The binder covers a mostly helical surface on a Fis family transcriptional regulator from Acinetobacter. Isoleucines and leucines form its greasy center, and glutamates, lysines and an arginine ring the edge. The binder is a 90-residue helical minibinder that lays its first and fourth helices across this surface. All of the binding outcomes in this document are computational predictions, as are the structures; none was measured in a laboratory.

Target sequence: MLREDDIEQAIKEGKTKNLIEHLEDIIAQKALVITNGNMTRAAELISLNRGTLAKRNKRFLQKRAAG
Starting binder: DPEEETEAERAFKEEIFQQIKLILLAFGRQGGMDEAEYDRLVEEAARNPDDPEAVFEILRRYLPGIDPESLRHLASLLLRLLRYEREERD

This is the structural model for those sequences.
């Protein structure tokens, strides 16, 4: 999850969209870990559309490959 | 089905709840909102749990110094928070 000082720094810099997108990626990844990769269950757990969850997971995996 | 949730799933939902709260309070401090105003914000939003525009307007009133794009993201997060809190009402 996000640290409080990271939250405050992002708000100070006006990077709120990036902060929220990062939080959403973390939430999606943890939901998939907790549900053992069950996309449908993870989407239900976090009240998110399954297609949206799949897109965020794909984007997260692409970021890791680039880094 | 909430009745089939594991303890790990419940703890994870609580982590999400706390994260959304931290973000809202951090924004509130920049806009001069105190914890009592945060409680009223959440109470007003809870009356409109399926209405994103109503939640956006509530946030705009309580956080007038925050840009509209950020308010829309916060509204989305707050709606998800409200759905989690419904499971605690009895």
């Amino acid at each position: 999850m996000l640290r409080e000082d990271d939250i405050e720094q992002a708000i100070k810099e006006g990077k709120t969209k990036n902060l929220i997108e990062h939080l959403e990626d973390i939430i999606a990844q943890k939901a998939l870990v907790i549900t053992n990769g069950n996309m449908t269950r993870a989407a239900e757990l976090i009240s998110l559309n399954r297609g949206t969850l799949a897109k965020r997971n794909k984007r997260f995996l692409q970021k890791r490959a680039a880094g | 089905d909430p009745e089939e949730e594991t303890e790990a799933e419940r703890a994870f939902k609580e982590e999400i709840f706390q994260q959304i709260k931290l973000i809202l309070l951090a924004f509130g401090r920049q806009g001069g909102m105190d914890e009592a105003e945060y409680d009223r914000l959440v109470e007003e939003a809870a009356r409109n749990p399926d209405d994103p525009e109503a939640v956006f307007e509530i946030l705009r009133r309580y956080l007038p110094g925050i840009d509209p794009e950020s308010l829309r993201h916060l509204a989305s997060l707050l709606l998800r928070l409200l759905r989690y809190e419904r499971e605690e009402r009895d």

In the starting model, helix 1 did most of the work. Binder Phe12 sat among target Met1, Ile27, Lys30, Ala31, Ile34, Leu45 and Ile46, while Phe27 lay on Ile11 and Thr16. Gln19 hydrogen-bonded through its side chain to the backbone of target Leu2. Charge pairs framed the site: binder Glu9 with target Arg41, Arg29 with Glu4 and Glu8, Glu69 with Lys17, and Arg80 with Glu24.

The first variant combined E9D, F12Y and L74E. Glu9 paired with target Arg41 and lay against Leu45, Phe12 filled the greasy patch described above, and Leu74 only grazed target Ile20. The modelled interaction became far weaker, and the starting design remained the parent. The model found no reliable placement for this binder, so no new contacts can be read. One plausible factor is that glutamate at 74 would bring charge toward nonpolar Ile20.

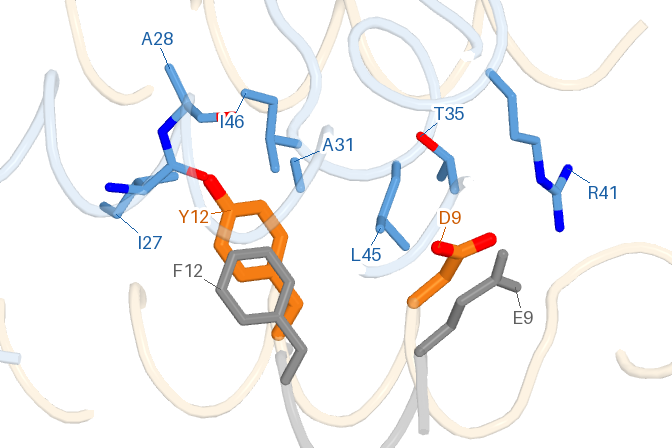
Close-up of F12Y and E9D, with the variant laid onto the earlier design's pose, near target Ile27, Ala31, Arg41 and Leu45; the old side chains are gray, the new ones orange and the target's residues blue. Throughout, dashed lines are the polar contacts of just the one model drawn; the text goes by what most predictions agree on, which may be fewer bonds.

Next came K13L, Q19L, L63R and H73R. Lys13 lay along target Leu45, Gln19 touched Met1, Leu2 and Leu23 besides its hydrogen bond, His73 rested on Ile20, and Leu63 had no lasting contact. Predicted binding weakened, though less drastically, and the parent was kept. The pose was again unreliable. Leucine at 19 cannot make the side-chain hydrogen bond to Leu2, which may have contributed.

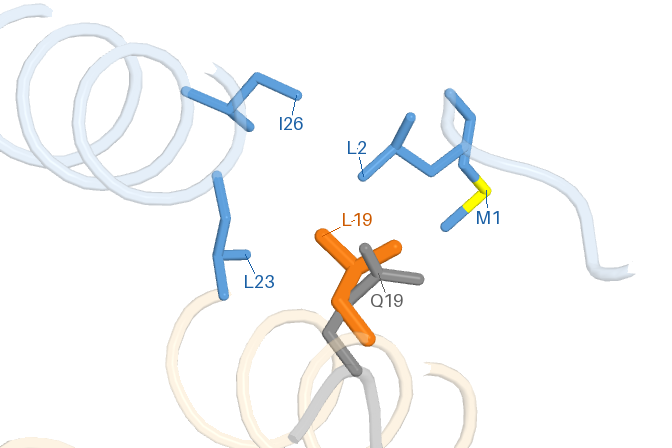
Close-up of Q19L near target Met1, Leu2, Leu23 and Ile26.

H73R was also part of the following variant, this time with E4N and F27I. Glu4 lay loosely near target Arg41, Phe27 covered Ile11 and Thr16, and His73 sat on Ile20. The modelled interaction grew stronger, and all three mutations passed into the new parent. Arg73 kept Ile20 and paired with target Glu24, a partner that binder Arg80 gave up. Asn4 hydrogen-bonded to Arg41 through its own backbone, and Ile27 held on to Ile11. The new charge pair may have helped, but the three effects cannot be separated.

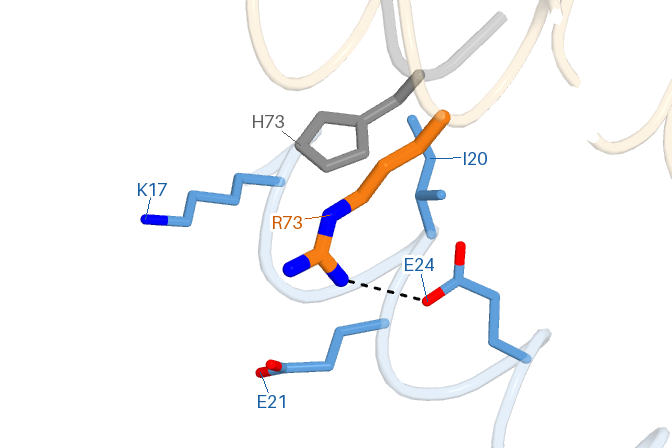
Close-up of H73R near target Lys17, Ile20, Glu21 and Glu24.

The next variant carried I27P, Q30F and S70Y. Ile27 rested on target Ile11, Gln30 lay lightly by Ile11 and Lys12, and Ser70 was loosely placed near Thr16, Lys17 and Ile20. Predicted binding fell sharply, so the parent stood. No trustworthy pose emerged. Proline tends to disrupt a helix, and position 27 lies within helix 1, so I27P is a likely contributor.

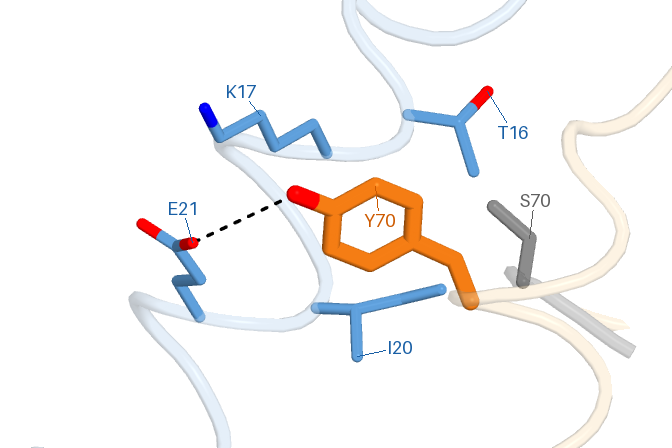
Close-up of S70Y near target Thr16, Lys17, Ile20 and Glu21.

F12V, I16V and S70L were then made together. Phe12 still spanned its broad patch from target Met1 to Ile46, Ile16 touched Ile27, and Ser70 had only its loose contacts. The modelled interaction strengthened, and the three mutations were carried forward. Val12 kept just Lys30 and Ile34, but Val16 now reached Met1, Ile27 and Ile46, and Leu70 settled on Thr16 and Lys17. With contacts both lost and gained, the model does not single out a cause.

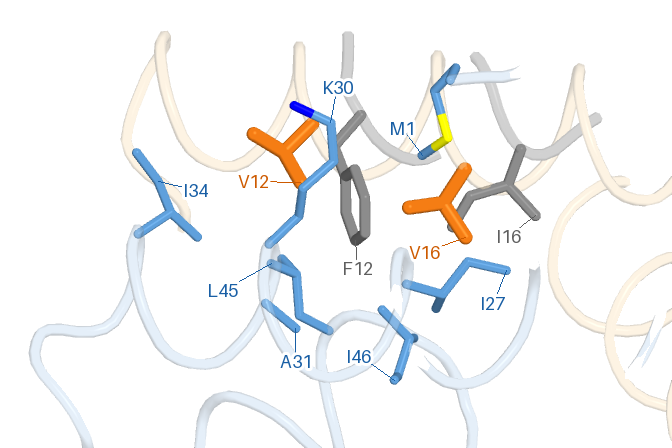
Close-up of F12V and I16V near target Met1, Ile27, Lys30, Ile34 and Ile46.

The next set was V16I, F17M, A26Y and D67W. In the parent, Val16 touched target Met1, Ile27 and Ile46, Phe17 covered Ile46, Ala26 sat loosely near Ile7, Glu8 and Ile11, and Asp67 paired with Lys17. Binding was predicted to be much weaker, and the parent did not change. Tyr26 gained a hydrogen bond to Glu4 and contacts with Ile7 and Glu8, yet Met17 and Trp67 had no steady partner. The charge pairs from Arg29 to Glu8 and from Glu69 to Lys17 also disappeared, a loss that may have outweighed the gain.

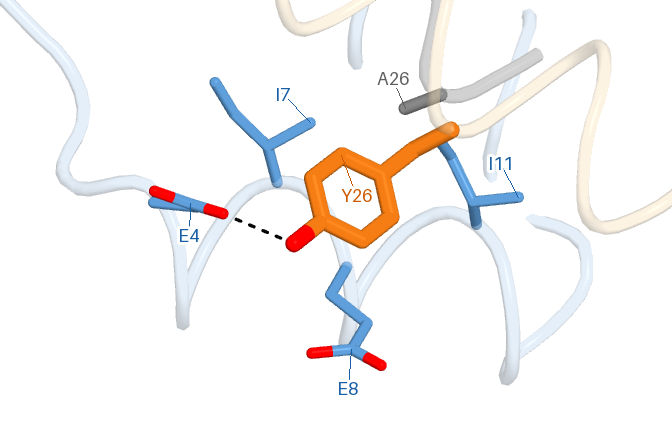
Close-up of A26Y near target Glu4, Ile7, Glu8 and Ile11.

A8V, F17Y and L70E followed. Ala8 lay against target Ile34, Phe17 against Ile46, and Leu70 against Thr16 and Lys17. The modelled interaction lost a great deal of strength, leaving the parent in place. Glu70 actually gained contacts, including a side-chain hydrogen bond to the backbone of Lys17. Val8, however, lost Ile34, and Tyr17 only brushed Ile46. Tyrosine's added polarity may suit that greasy spot poorly.

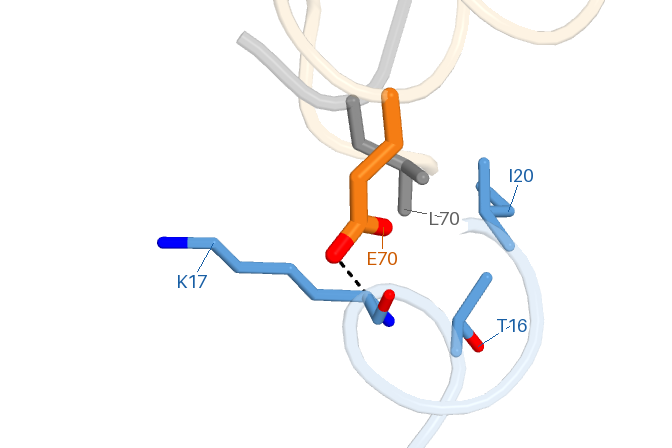
Close-up of L70E near target Thr16, Lys17 and Ile20.

The variant after that held E5Q, I23N and R29K. Glu5 touched target Leu45, Ile23 sat among Ile7, Leu19 and Leu23, and Arg29 paired with Glu4 and Glu8. Predicted binding dropped steeply, and the parent was retained. The whole binder shifted. Asn23 kept only Leu23, Lys29 made no steady contact, and Gln5 hydrogen-bonded to the backbone of Ile34. A polar asparagine probably fits poorly among those nonpolar side chains.

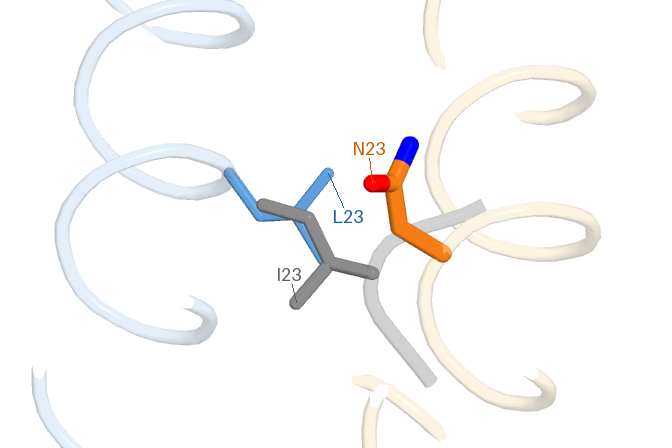
Close-up of I23N near target Leu23, with the old binder laid onto the new pose.

D1S, V12L, I23V and S76N were tested next. Asp1 hovered near target Glu44, Val12 touched Lys30 and Ile34, Ile23 met Ile7, Leu19 and Leu23, and Ser76 touched nothing. The modelled interaction became stronger, and all four mutations entered the parent. Leu12 added Ala31 to its contacts, while Val23 kept only Ile7; Ser1 and Asn76 had no steady contact. Leucine's extra size over valine at 12 may have helped, although other contacts were lost.

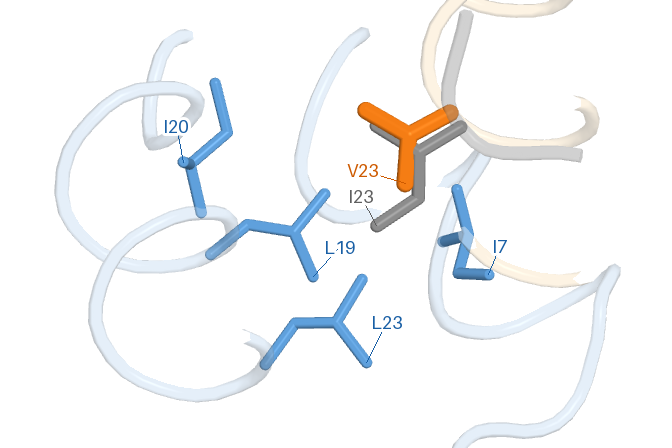
Close-up of I23V near target Ile7, Leu19, Ile20 and Leu23.

Next, E15A, V23I, R29I and R73E were combined. Glu15 touched target Met1, Val23 touched Ile7, Arg29 paired with Glu8, and Arg73 passed close to Lys17. The result was a far weaker predicted interaction, with no change of parent. Ala15 kept Met1, Ile23 regained Leu23, and Glu73 lay on Lys17, but Ile29 touched nothing steadily. Isoleucine cannot replace arginine's charge opposite Glu8, which may be part of the reason.

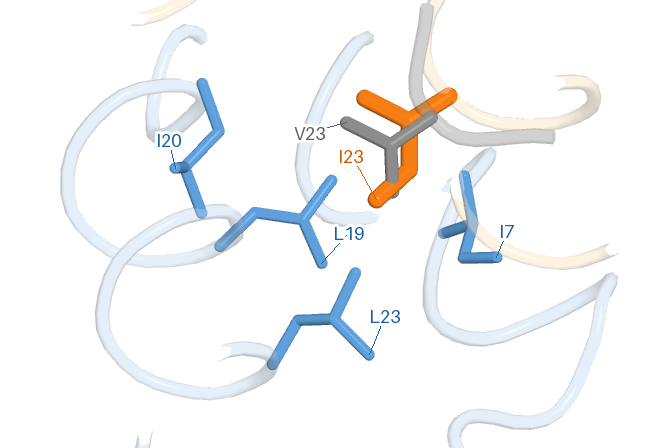
Close-up of V23I near target Ile7, Leu19, Ile20 and Leu23.

E5W, Q19F and Q30L came next. Glu5 lay loosely by target Arg41 and Leu45, Gln19 held Met1, Leu2 and Leu23, and Gln30 rested on Ile11 and Lys12. Modelled binding weakened severely, and the parent stayed. With no dependable pose, there are no new contacts to compare. Phenylalanine at 19 would forfeit the side-chain hydrogen bond to Leu2, a possible factor.

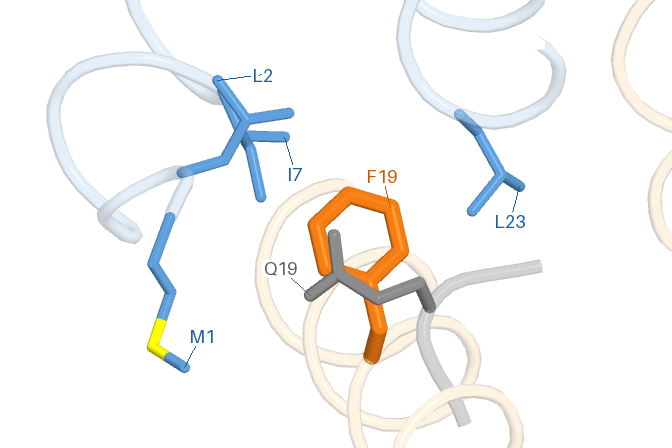
Close-up of Q19F near target Met1, Leu2, Ile7 and Leu23.

Three conservative mutations followed: E9D, V23I and I27V. Glu9 paired with target Arg41 and touched Ile34 and Leu45, Val23 touched Ile7, and Ile27 covered Ile11 and Thr16. The predicted interaction was far weaker, and the parent was unchanged. The binder again had no settled placement. Aspartate's shorter side chain may reach Arg41 less well.

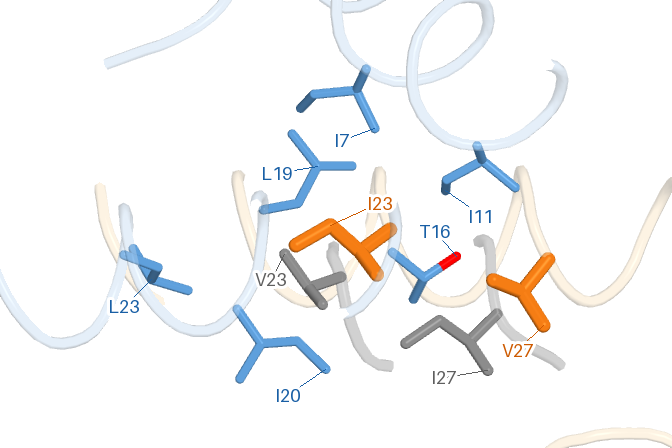
Close-up of V23I and I27V near target Ile7, Ile11, Thr16 and Leu23.

The next variant brought together E5K, K13T, F17Y and E69A. Glu5 was near target Arg41 and Leu45, Lys13 lay on Leu45, Phe17 covered Ile46 and Ser47, and Glu69 paired with Lys17. Binding was again modelled as much weaker, so none of these mutations was kept. Thr13, Tyr17 and Ala69 all lacked steady contacts, and Glu9 lost its pairing with Arg41. Lysine at 5 places positive charge near Arg41, which could have disturbed that edge.

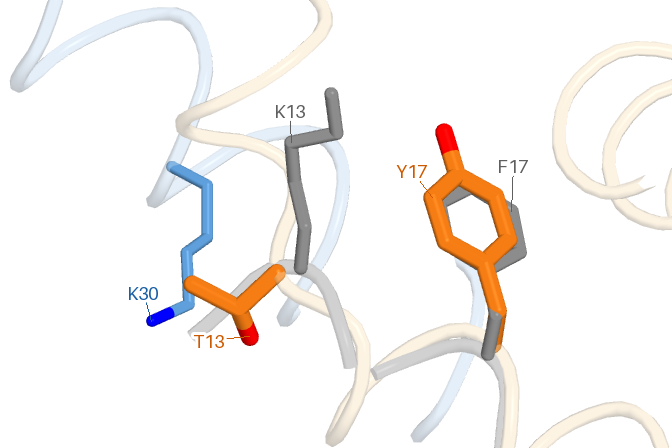
Close-up of F17Y and K13T near target Lys30, with the old binder laid onto the new pose.

L22F, Q30S and R73Q made up the next variant. Leu22 touched target Glu4, Gln30 touched Ile11 and Lys12, and Arg73 skirted Lys17. The modelled interaction was essentially unchanged, and the parent was kept. Phe22 spread over Glu4, Ile7 and Glu8, and Gln73 moved onto Ile20, whereas Ser30 barely reached Ile11. Phenylalanine's larger surface may have offset the smaller serine.

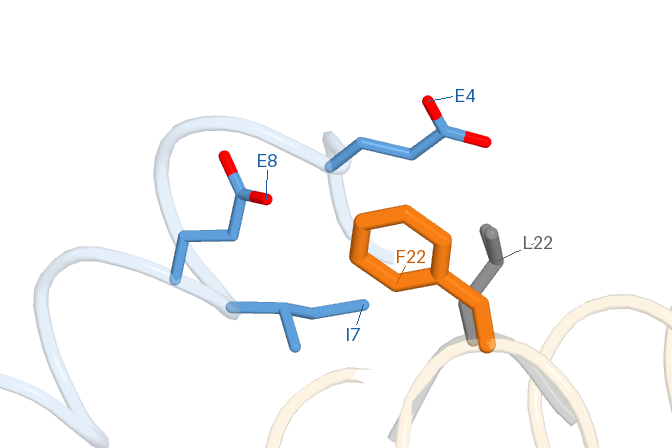
Close-up of L22F near target Glu4, Ile7 and Glu8.

V16W, F17W and V23L were then introduced. Val16 touched target Ile27 and Ile46, Phe17 touched Ile46 and Ser47, and Val23 touched Ile7. Predicted binding declined sharply, and the parent remained. Trp16 kept both isoleucines, but Trp17 lost its contacts and Leu23 exchanged Ile7 for Leu19. Tryptophan may simply be too large at 17.

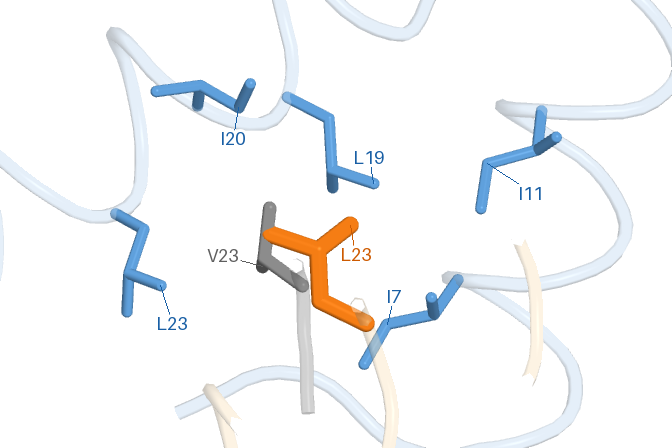
Close-up of V23L near target Ile7, Ile11, Leu19, Ile20 and Leu23.

The following variant had Q19L, I27V and Q30H. Gln19 held target Met1, Leu2 and Leu23, Ile27 covered Ile11 and Thr16, and Gln30 lay on Ile11 and Lys12. The modelled interaction was far weaker, and the parent carried on. Leu19 kept only Leu23, Val27 only grazed its former partners, and His30 stayed on Ile11. The lost side-chain hydrogen bond to Leu2 is a likely contributor.

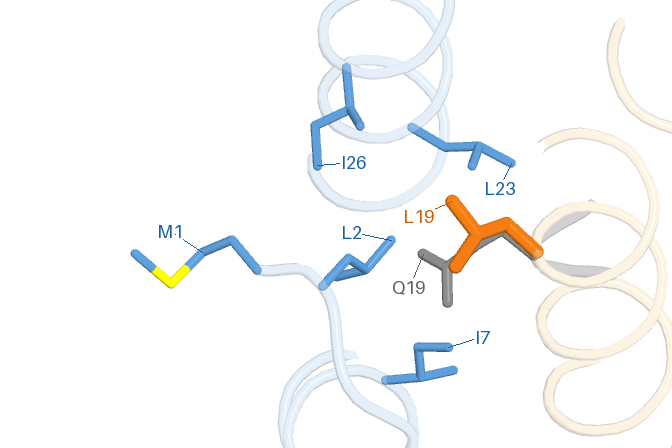
Close-up of Q19L near target Met1, Leu2, Leu23 and Ile26.

K13L, I27V and D67P were next. Lys13 lay on target Leu45, Ile27 on Ile11 and Thr16, and Asp67 paired with Lys17. Predicted binding was greatly reduced, and the parent held. Leu13 and Pro67 had no steady contact, and Val27 kept only Ile11. Valine is smaller than isoleucine, which may explain the thinner coverage at 27.

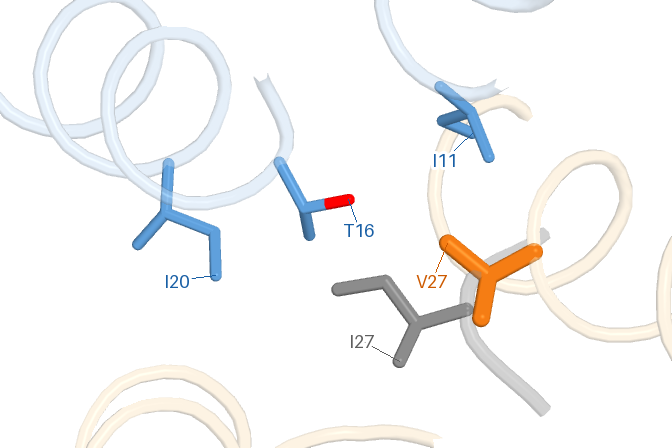
Close-up of I27V near target Ile11, Thr16 and Ile20.

Q30H returned in a variant with P52E, L70S and R73M. Gln30 rested on target Ile11 and Lys12, Leu70 on Thr16 and Lys17, Arg73 lay loosely by Lys17, and Pro52 was away from the interface. The modelled interaction grew stronger, and all four mutations were adopted. Met73 now covered Lys17, Ile20 and Glu21, while Leu74 gained Ile20. His30 kept Ile11, Ser70 had only light contacts, and Glu52 had none. Methionine's nonpolar surface beside Ile20 may have helped, even though Asp67 lost its pairing with Lys17.

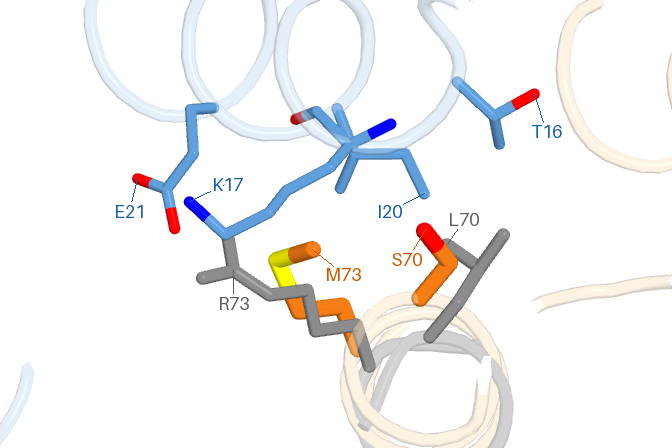
Close-up of L70S and R73M near target Thr16, Lys17, Ile20 and Glu21.

That variant was the overall best, with a predicted interaction far stronger than the starting design's and a confidently modelled interface.

Final binder: SPENETEAERALKEEVFQQIKLVLLAIGRHGGMDEAEYDRLVEEAARNPDDEEAVFEILRRYLPGIDPESLRMLANLLLRLLRYEREERD

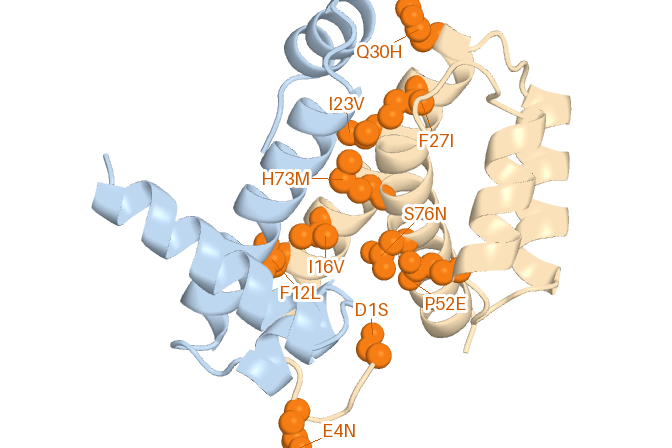
The whole final complex, with the target pale blue, the binder pale orange and the side chains that differ from the start shown as orange spheres.

For this target, the predictions favor a first helix with a well-fitted nonpolar face. Leu12 belongs over target Lys30, Ala31 and Ile34, Val16 over Met1, Ile27 and Ile46, and Phe17 over Ile46 and Ser47. Val23 meets Ile7 and Leu23, and Ile27 meets Ile11, Thr16 and Ile20. Small changes of shape deserve caution: replacing Phe17 with methionine, tyrosine or tryptophan, or Ile27 with valine, always accompanied a large predicted loss. Those mutations came in groups, so their individual costs remain unknown.

Polar and charged groups matter at the rim. Gln19 should keep its side-chain hydrogen bond to the Leu2 backbone; leucine and phenylalanine there appeared only in weaker variants. The predictions also favor Glu9 opposite Arg41, Arg29 opposite Glu8 and Glu69 opposite Lys17, and every variant that altered one of these did much worse, though always alongside other mutations. Arg80, opposite Glu24, was never changed, so its importance is untested.

Helix 4 gives more freedom. Position 73 accepted histidine, arginine, glutamine and methionine in designs that held up, with methionine in the final one, while glutamate appeared in a much weaker group. Position 70 worked as serine or leucine; tyrosine and glutamate came only with losses. Above all, the predictions favor avoiding proline within helix 1, polar groups in the greasy center, and the assumption that more contacts mean stronger predicted binding.